# Reading an antibody interface on a bacterial N-acetyltransferase

The starting design was an antibody Fv set against an N-acetyltransferase from Eubacteriaceae, possibly one domain of a larger protein. All structures here were computed, as was every verdict on whether binding rose, fell or held; nothing was measured.

Target: MADIQFRPEEMRAVALDGEKVIGECKVSASGRLWLLTHTEVDPAYSGQGIAGKLVDCVVEAARARGLKIHPLCDYAQKRFAVTKAYADVAK

Starting design: VH: EVQLVQSGAEVKKPGSSVKVSCKASGYDFNLHATNWVRQAPGQGLEWMGEILPILDTTFYAQKFQGRVTITADKSTSTAYMELSSLRSEDTAVYYCARGVYEEAVPDNRDYWGQGTTVTVSS VL: DIQMTQSPSSLSASVGDRVTITCRISENAGKFVAWYQQKPGKAPKLLIYAATNLADGVPSRFSGSGSGTDFTLTISSLQPEDFATYYCQHFGEYTSTFGQGTKLEIK

Backbone model:
């Protein structure tokens, strides 16, 4: 079971298997907007919903900070297009 | 090392336009907003507008709406600010800047260009 | 347009003094306020971001407080190099506004 954390000092959410980073979701801050630039999961862990959990984690971090997100990477664009729960942070 | 380098000083006549450039290096210019701020002699700072190059999104202070145009060339990492219908009160130092808006790490420093003096006189 | 009002417009103080500068904003700014120091002939330098966070390389005698509409910059023990003009800036959703500035002079 992967542990999902937001690391503000690295501007990314990470997925951990023990101490091993097996996935990430990166943002870049631009004004009061986060640009979601990259989502990646180790292929050995694919098909387990980890990429979605990483985006969820970034969304919750932006909410807590009163920020909006613009998805740039392919996965995040698709996830934002179908996830009504992200409407409050989508920009 | 992050740097913002602006074009040189300009002397302009009333009614003309000026276009100031700001070349960025040392970071991903396209993913960061670039701001334009001016300061008339002996006066405070005035925010003019900003651009986020990857989205080609601009915002302008109401005072300058209709006279200022901010653009960016993503391939050369250069922002531009053009101010039209110049008046003597537009005499100022014009800065470009990359700021810090929220708790974004790891780099919590602002970066400013050296300033471009624009003098509007007849 | 959003209004930002700094108080005082100027002040005189001695080395070692505690100095407080305030900034009031016409709408709720959350924590989206920064403080800058500017010396004559130079670009501004960030001191405080997100209302309370010390920028990299800024001495710990500088601190920021506040949220919402009222914000404060404090210098706990004034040093000779701190005589400058100070600005607050609000980062709105679309636009930004500076306060009018506070000139800090040596007594």

Numbering is sequential along each chain. Antibody residues are labelled heavy or light; all others belong to the target.

The Fv sat over the loop from Ser30 to Leu33 and its flanking strands. In CDR-H1, heavy Leu31 lay against Ser28, Leu35 and Thr37, while heavy Ala33 made a backbone hydrogen bond to Ser30. In CDR-H2, heavy Leu52 met Ser30 and Leu35, and heavy Leu55 met His70. In CDR-H3, heavy Tyr101 covered Gly31, and heavy Glu102 hydrogen-bonded to Trp34 and touched Leu67. Light Phe32, in CDR-L1, rested on Arg32 and Leu67, and light Phe91, in CDR-L3, made a backbone hydrogen bond to Arg32.

Each step modified the reference, the best design so far, and was compared with it.

Step 1. With heavy tyrosine 101 to leucine and light glycine 92 to phenylalanine, the modelled complex seemed much more loosely bound. No reliable pose emerged, so explanations are tentative. Leucine may have covered Gly31 less well than a flat ring, or phenylalanine may have crowded Arg32, which the glycine had only grazed.

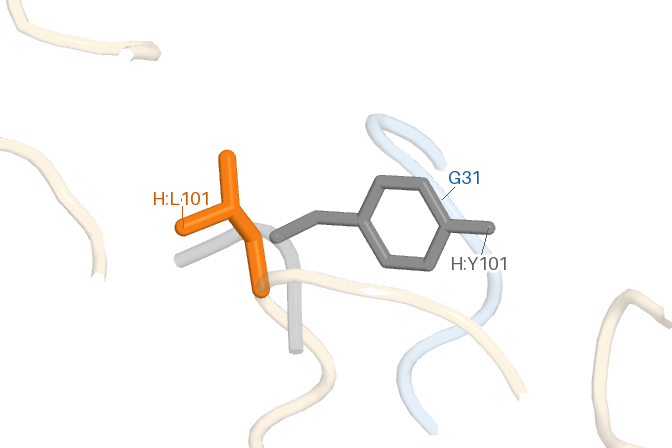
Heavy tyrosine 101 to leucine near Gly31, laid onto the earlier pose, with the old side chain gray, the new one orange and target residues blue. The close-ups each come from a single predicted structure, whose polar contacts are dashed; the text follows the consensus of the predictions, so the two can differ.

Step 2. In the variant with heavy alanine 33 to tyrosine, light phenylalanine 91 to tyrosine and light glycine 92 to alanine, the predicted interaction was greatly weakened. Its placement was uncertain. All three substitutions added bulk at or beside the backbone hydrogen bonds to Ser30 and Arg32, where room may have been scarce.

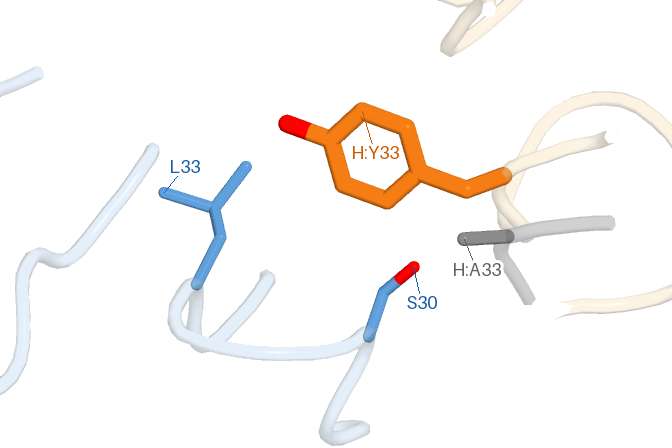
Heavy alanine 33 to tyrosine, with Ser30 and Leu33.

Step 3. The set of heavy leucine 31 to valine, heavy glutamate 102 to proline and light phenylalanine 91 to tyrosine was predicted to underperform the reference badly. Again the pose was unresolved. Valine has less reach toward the strand carrying Leu35, and proline both restricts the backbone and lacks the group that had bonded to Trp34.

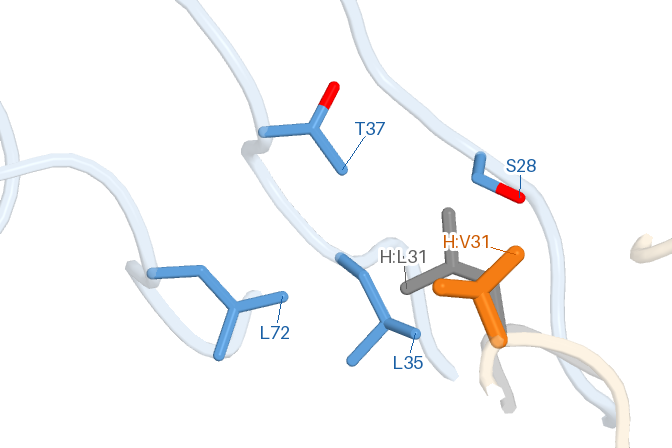
Heavy leucine 31 to valine, laid onto the earlier pose, with Ser28, Leu35 and Thr37.

Step 4. After light phenylalanine 91 to leucine, light glycine 92 to alanine and light tyrosine 94 to phenylalanine, the complex was expected to form far less readily. No dependable structure resulted. The tyrosine had merely brushed Lys91, so disturbance of CDR-L3 near Arg32 was a plausible cause. The starting design remained the reference.

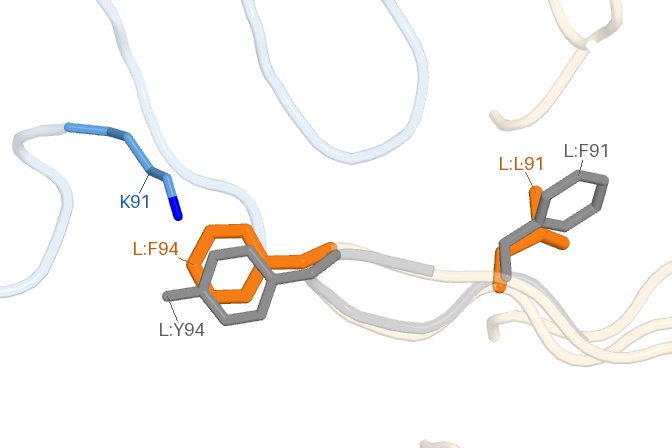
Light phenylalanine 91 to leucine and light tyrosine 94 to phenylalanine, with target Lys91.

Step 5. The predicted effect of heavy histidine 32 to lysine and heavy glutamate 102 to leucine on binding was positive. Where histidine had skimmed Ser28, Ala29 and Ser30, the longer lysine hydrogen-bonded to the backbone of Ala29. Leucine gave up the Trp34 bond and the Leu67 contact and settled against Gly31 and Arg32, perhaps sparing the cost of burying a charge. Heavy Pro106 reached Glu9, while heavy Leu52 left Ser30 and heavy Tyr101 left Gly31. Both substitutions entered the reference.

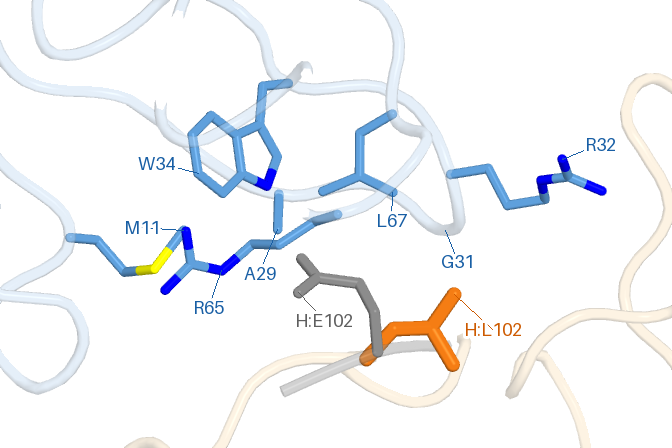
Heavy glutamate 102 to leucine, with Gly31, Arg32, Trp34 and Leu67.

Step 6. With heavy alanine 104 to aspartate, heavy valine 105 to proline and light tyrosine 94 to aspartate, the modelled complex seemed more tightly bound. Proline kept valine's contact with Met11 and took over Glu9 from heavy Pro106, possibly while stiffening CDR-H3. Heavy position 104 shifted its faint contact from Pro8 to Ala29, and light Asp94 had no lasting partner. Heavy Leu102 moved to the hydrophobic Leu67, and heavy Leu52 and Tyr101 regained their lost contacts. All three substitutions were carried forward.

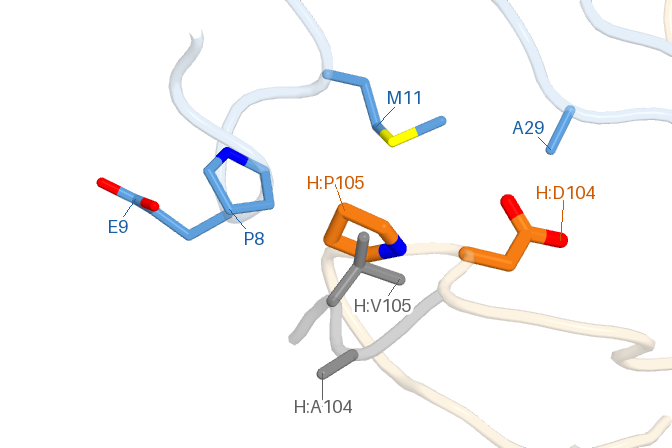
Heavy valine 105 to proline and heavy alanine 104 to aspartate, with Pro8, Glu9, Met11 and Ala29.

Step 7. In the variant with heavy lysine 32 to histidine, heavy arginine 109 to lysine and light glutamate 93 to aspartate, the computed interaction was sharply weakened. Histidine lost the Ala29 hydrogen bond, the most evident cost. Light Asp93 turned a marginal contact with Arg32 into a salt bridge without rescuing the set, and heavy position 109 stayed out of steady contact.

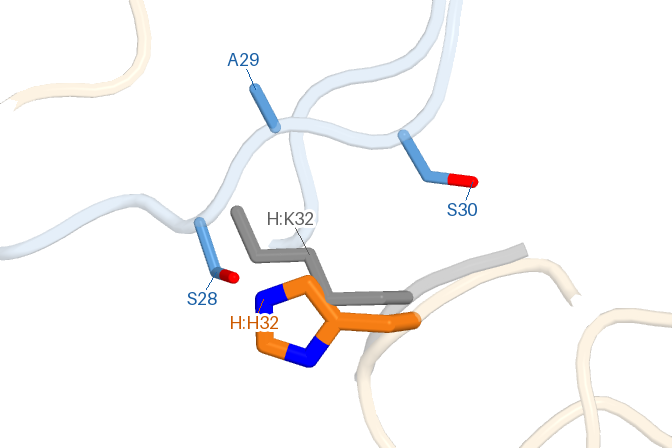
Heavy lysine 32 to histidine, with Ser28, Ala29 and Ser30.

Step 8. Heavy leucine 55 to isoleucine, heavy leucine 102 to isoleucine and light phenylalanine 32 to leucine together fell far short of the reference in predicted binding. The isoleucines kept His70 and Leu67 respectively, and heavy Ile102 added Trp34. Light Leu32, however, held only Leu67, and light Phe91 lost its bond to Arg32. An aromatic face suits arginine's flat, charged end, and its removal may have outweighed the gains, which included a salt bridge from heavy Glu50 to Arg32.

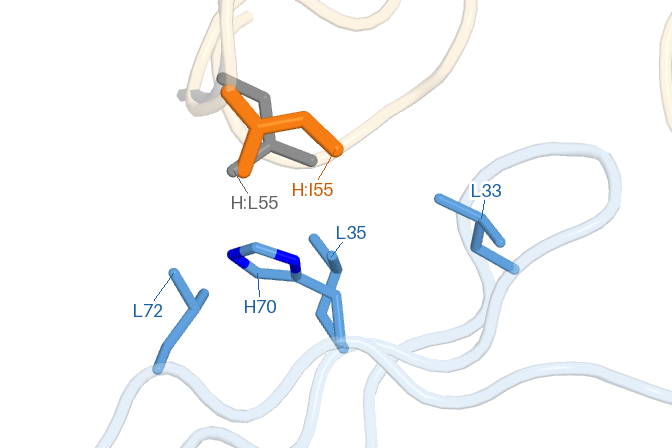
Heavy leucine 55 to isoleucine, with Leu33, Leu35, His70 and Leu72.

Step 9. Given heavy isoleucine 54 to phenylalanine and heavy tyrosine 101 to phenylalanine, the complex was expected to form much less readily. Heavy Phe54 kept Leu35 but traded Leu72 for Ser30 and Leu33, apparently displacing heavy Leu52 from Ser30 and Leu35. Heavy Phe101 kept Gly31 and added Arg32. New hydrogen bonds appeared, but the reference's salt bridge between heavy Glu103 and Arg65 broke, which may have mattered more.

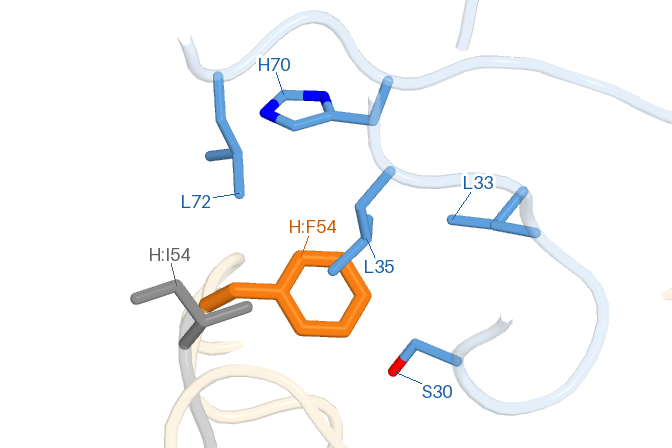
Heavy isoleucine 54 to phenylalanine, with Ser30, Leu33, Leu35 and Leu72.

Step 10. The computed effect of heavy leucine 102 to glutamine, light phenylalanine 32 to arginine and light phenylalanine 91 to tryptophan on binding was negative. Glutamine still touched Leu67, but light Arg32 lost both of phenylalanine's partners, perhaps repelled by the target's nearby arginines. Tryptophan leaned on target Arg32 without the former backbone bond. Heavy Glu50 again paired with that arginine, while heavy Leu31 left Leu35.

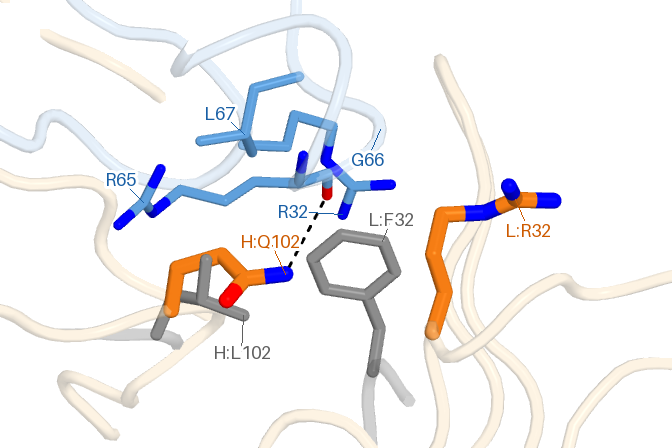
Heavy leucine 102 to glutamine and light phenylalanine 32 to arginine, with target Arg32, Arg65 and Leu67.

Step 11. With light phenylalanine 32 to isoleucine and light phenylalanine 91 to serine, the modelled complex seemed far more loosely bound. Isoleucine left Arg32 and Leu67 and scarcely reached Gly66, while serine only grazed Arg32. That arginine found new partners in heavy Glu50, light Gly92 and light Thr95, but the Arg65 salt bridge vanished. Polar contacts apparently could not replace the two rings.

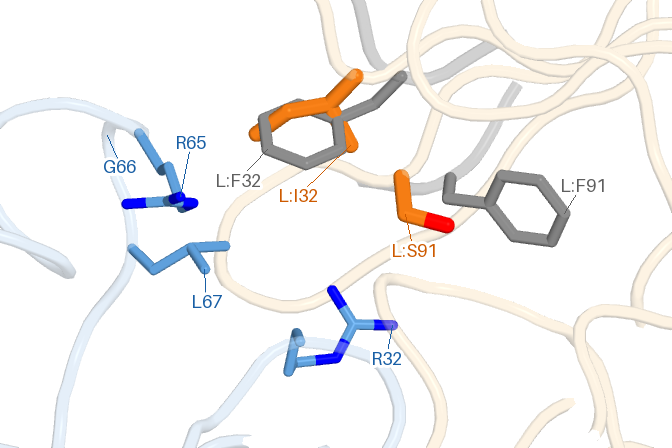
Light phenylalanine 32 to isoleucine and light phenylalanine 91 to serine, with Arg32, Gly66 and Leu67.

Step 12. In the variant with heavy leucine 31 to isoleucine, heavy phenylalanine 59 to methionine and heavy glycine 99 to phenylalanine, the predicted interaction was strengthened. Isoleucine kept Leu35, left Ser28 and made a backbone hydrogen bond to Ser30, as heavy Ala33 lost its own. Heavy positions 59 and 99 had no steady target contact before or after, so any contribution was presumably indirect. Heavy Tyr101 gained Arg32, heavy Asp104 settled on Ala29 and light Phe32 added Gly66, although heavy Leu52 left Leu35. This variant became the reference.

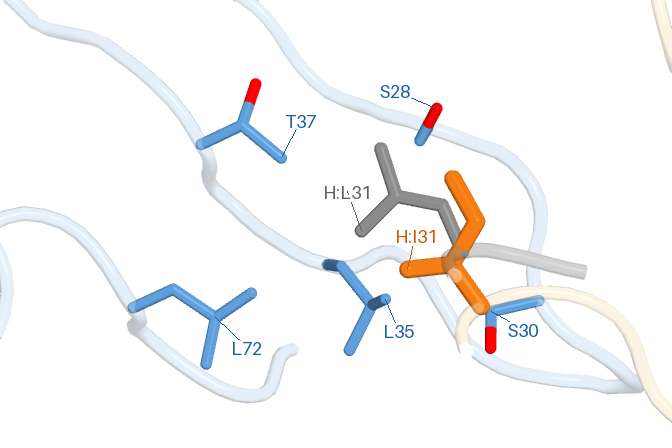
Heavy leucine 31 to isoleucine, with Ser28, Ser30 and Leu35.

Step 13. The set of heavy lysine 32 to methionine, heavy tyrosine 101 to asparagine and light phenylalanine 32 to isoleucine was predicted to trail the reference by a wide margin. No trustworthy pose was found. Methionine lacks the amino group suited to the Ala29 backbone, and the other substitutions removed two rings that had flanked Arg32.

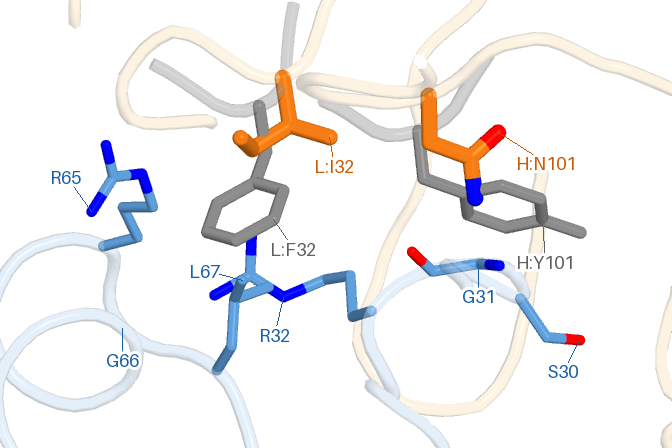
Light phenylalanine 32 to isoleucine and heavy tyrosine 101 to asparagine, with Gly31, Arg32 and Leu67.

Step 14. After light phenylalanine 32 to tyrosine, light glycine 92 to aspartate and light glutamate 93 to isoleucine, the complex was expected to form far less readily. Tyrosine kept Leu67 and hydrogen-bonded to the Arg65 backbone, but left Arg32 and Gly66, suggesting that its hydroxyl repositioned the ring. Light positions 92 and 93 still only brushed Arg32, and heavy Asp104 slipped off Ala29.

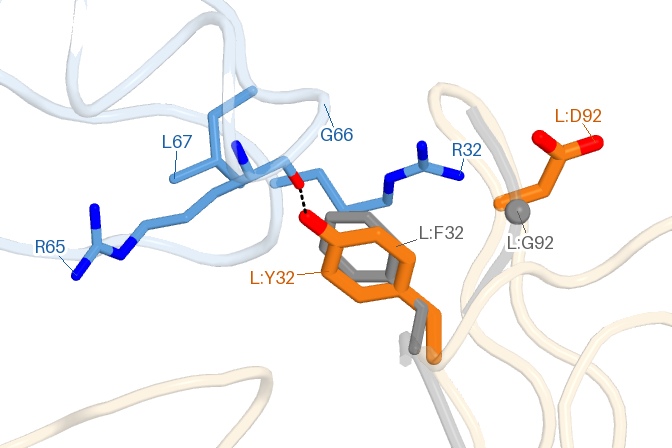
Light phenylalanine 32 to tyrosine and light glycine 92 to aspartate, with Arg32, Arg65, Gly66 and Leu67.

Step 15. The predicted effect of heavy isoleucine 31 to leucine, heavy lysine 32 to asparagine and heavy leucine 102 to valine on binding was strongly negative. Leucine kept the Ser30 bond and Leu35 and added Thr37. The shorter side chains probably cost more: asparagine lost the Ala29 bond, and valine kept Leu67 but missed Arg65, which its predecessor had touched. Heavy Tyr101 also left Arg32, and light Phe32 left Gly66.

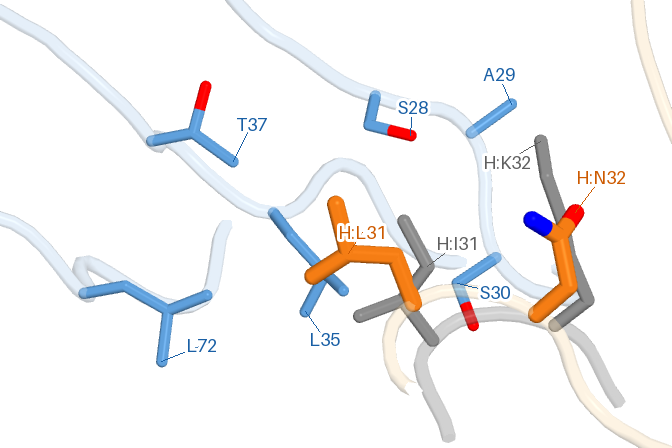
Heavy isoleucine 31 to leucine and heavy lysine 32 to asparagine, with Ala29, Ser30, Leu35 and Thr37.

The best design came from step 12 and included the substitutions of steps 5 and 6. Its interface was confidently modelled, and its predicted binding far exceeded the starting design's.

Final design: VH: EVQLVQSGAEVKKPGSSVKVSCKASGYDFNIKATNWVRQAPGQGLEWMGEILPILDTTMYAQKFQGRVTITADKSTSTAYMELSSLRSEDTAVYYCARFVYLEDPPDNRDYWGQGTTVTVSS VL: DIQMTQSPSSLSASVGDRVTITCRISENAGKFVAWYQQKPGKAPKLLIYAATNLADGVPSRFSGSGSGTDFTLTISSLQPEDFATYYCQHFGEDTSTFGQGTKLEIK

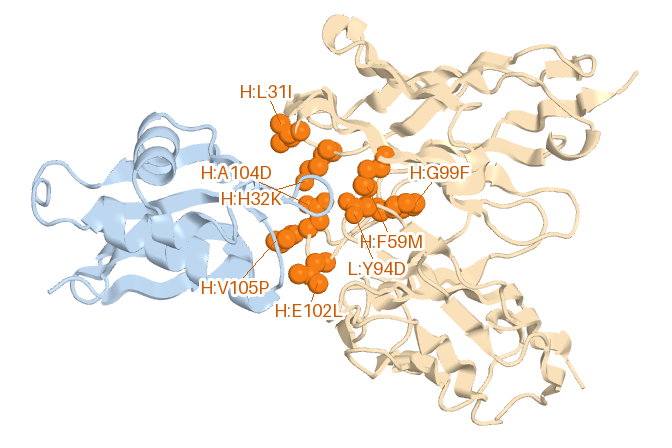
The whole final complex, with the target pale blue, the antibody pale orange and side chains that differ from the start as orange spheres.

Because substitutions always came in groups, preferences at single positions remained inferences. Along the target's central loop and strands, the predictions favored lysine at heavy 32 to reach the Ala29 backbone, with aliphatic residues at heavy 31, 52, 54 and 55 covering Ser30, Leu35 and His70. Around Gly31 and Arg32 they favored aromatic rings: heavy Tyr101, light Phe32 and light Phe91. Toward Arg65 and Leu67 they favored heavy Leu102 beside the acidic heavy Glu103, with heavy Pro105 against Glu9 and Met11.

Changes to avoid, by the same predictions, included replacing heavy Lys32 or any of those three rings, even conservatively, and adding bulk at heavy 33, heavy 54 or light 92. New salt bridges to Arg32 never rescued a variant, so preserving the packing around that arginine appeared more useful than pairing its charge.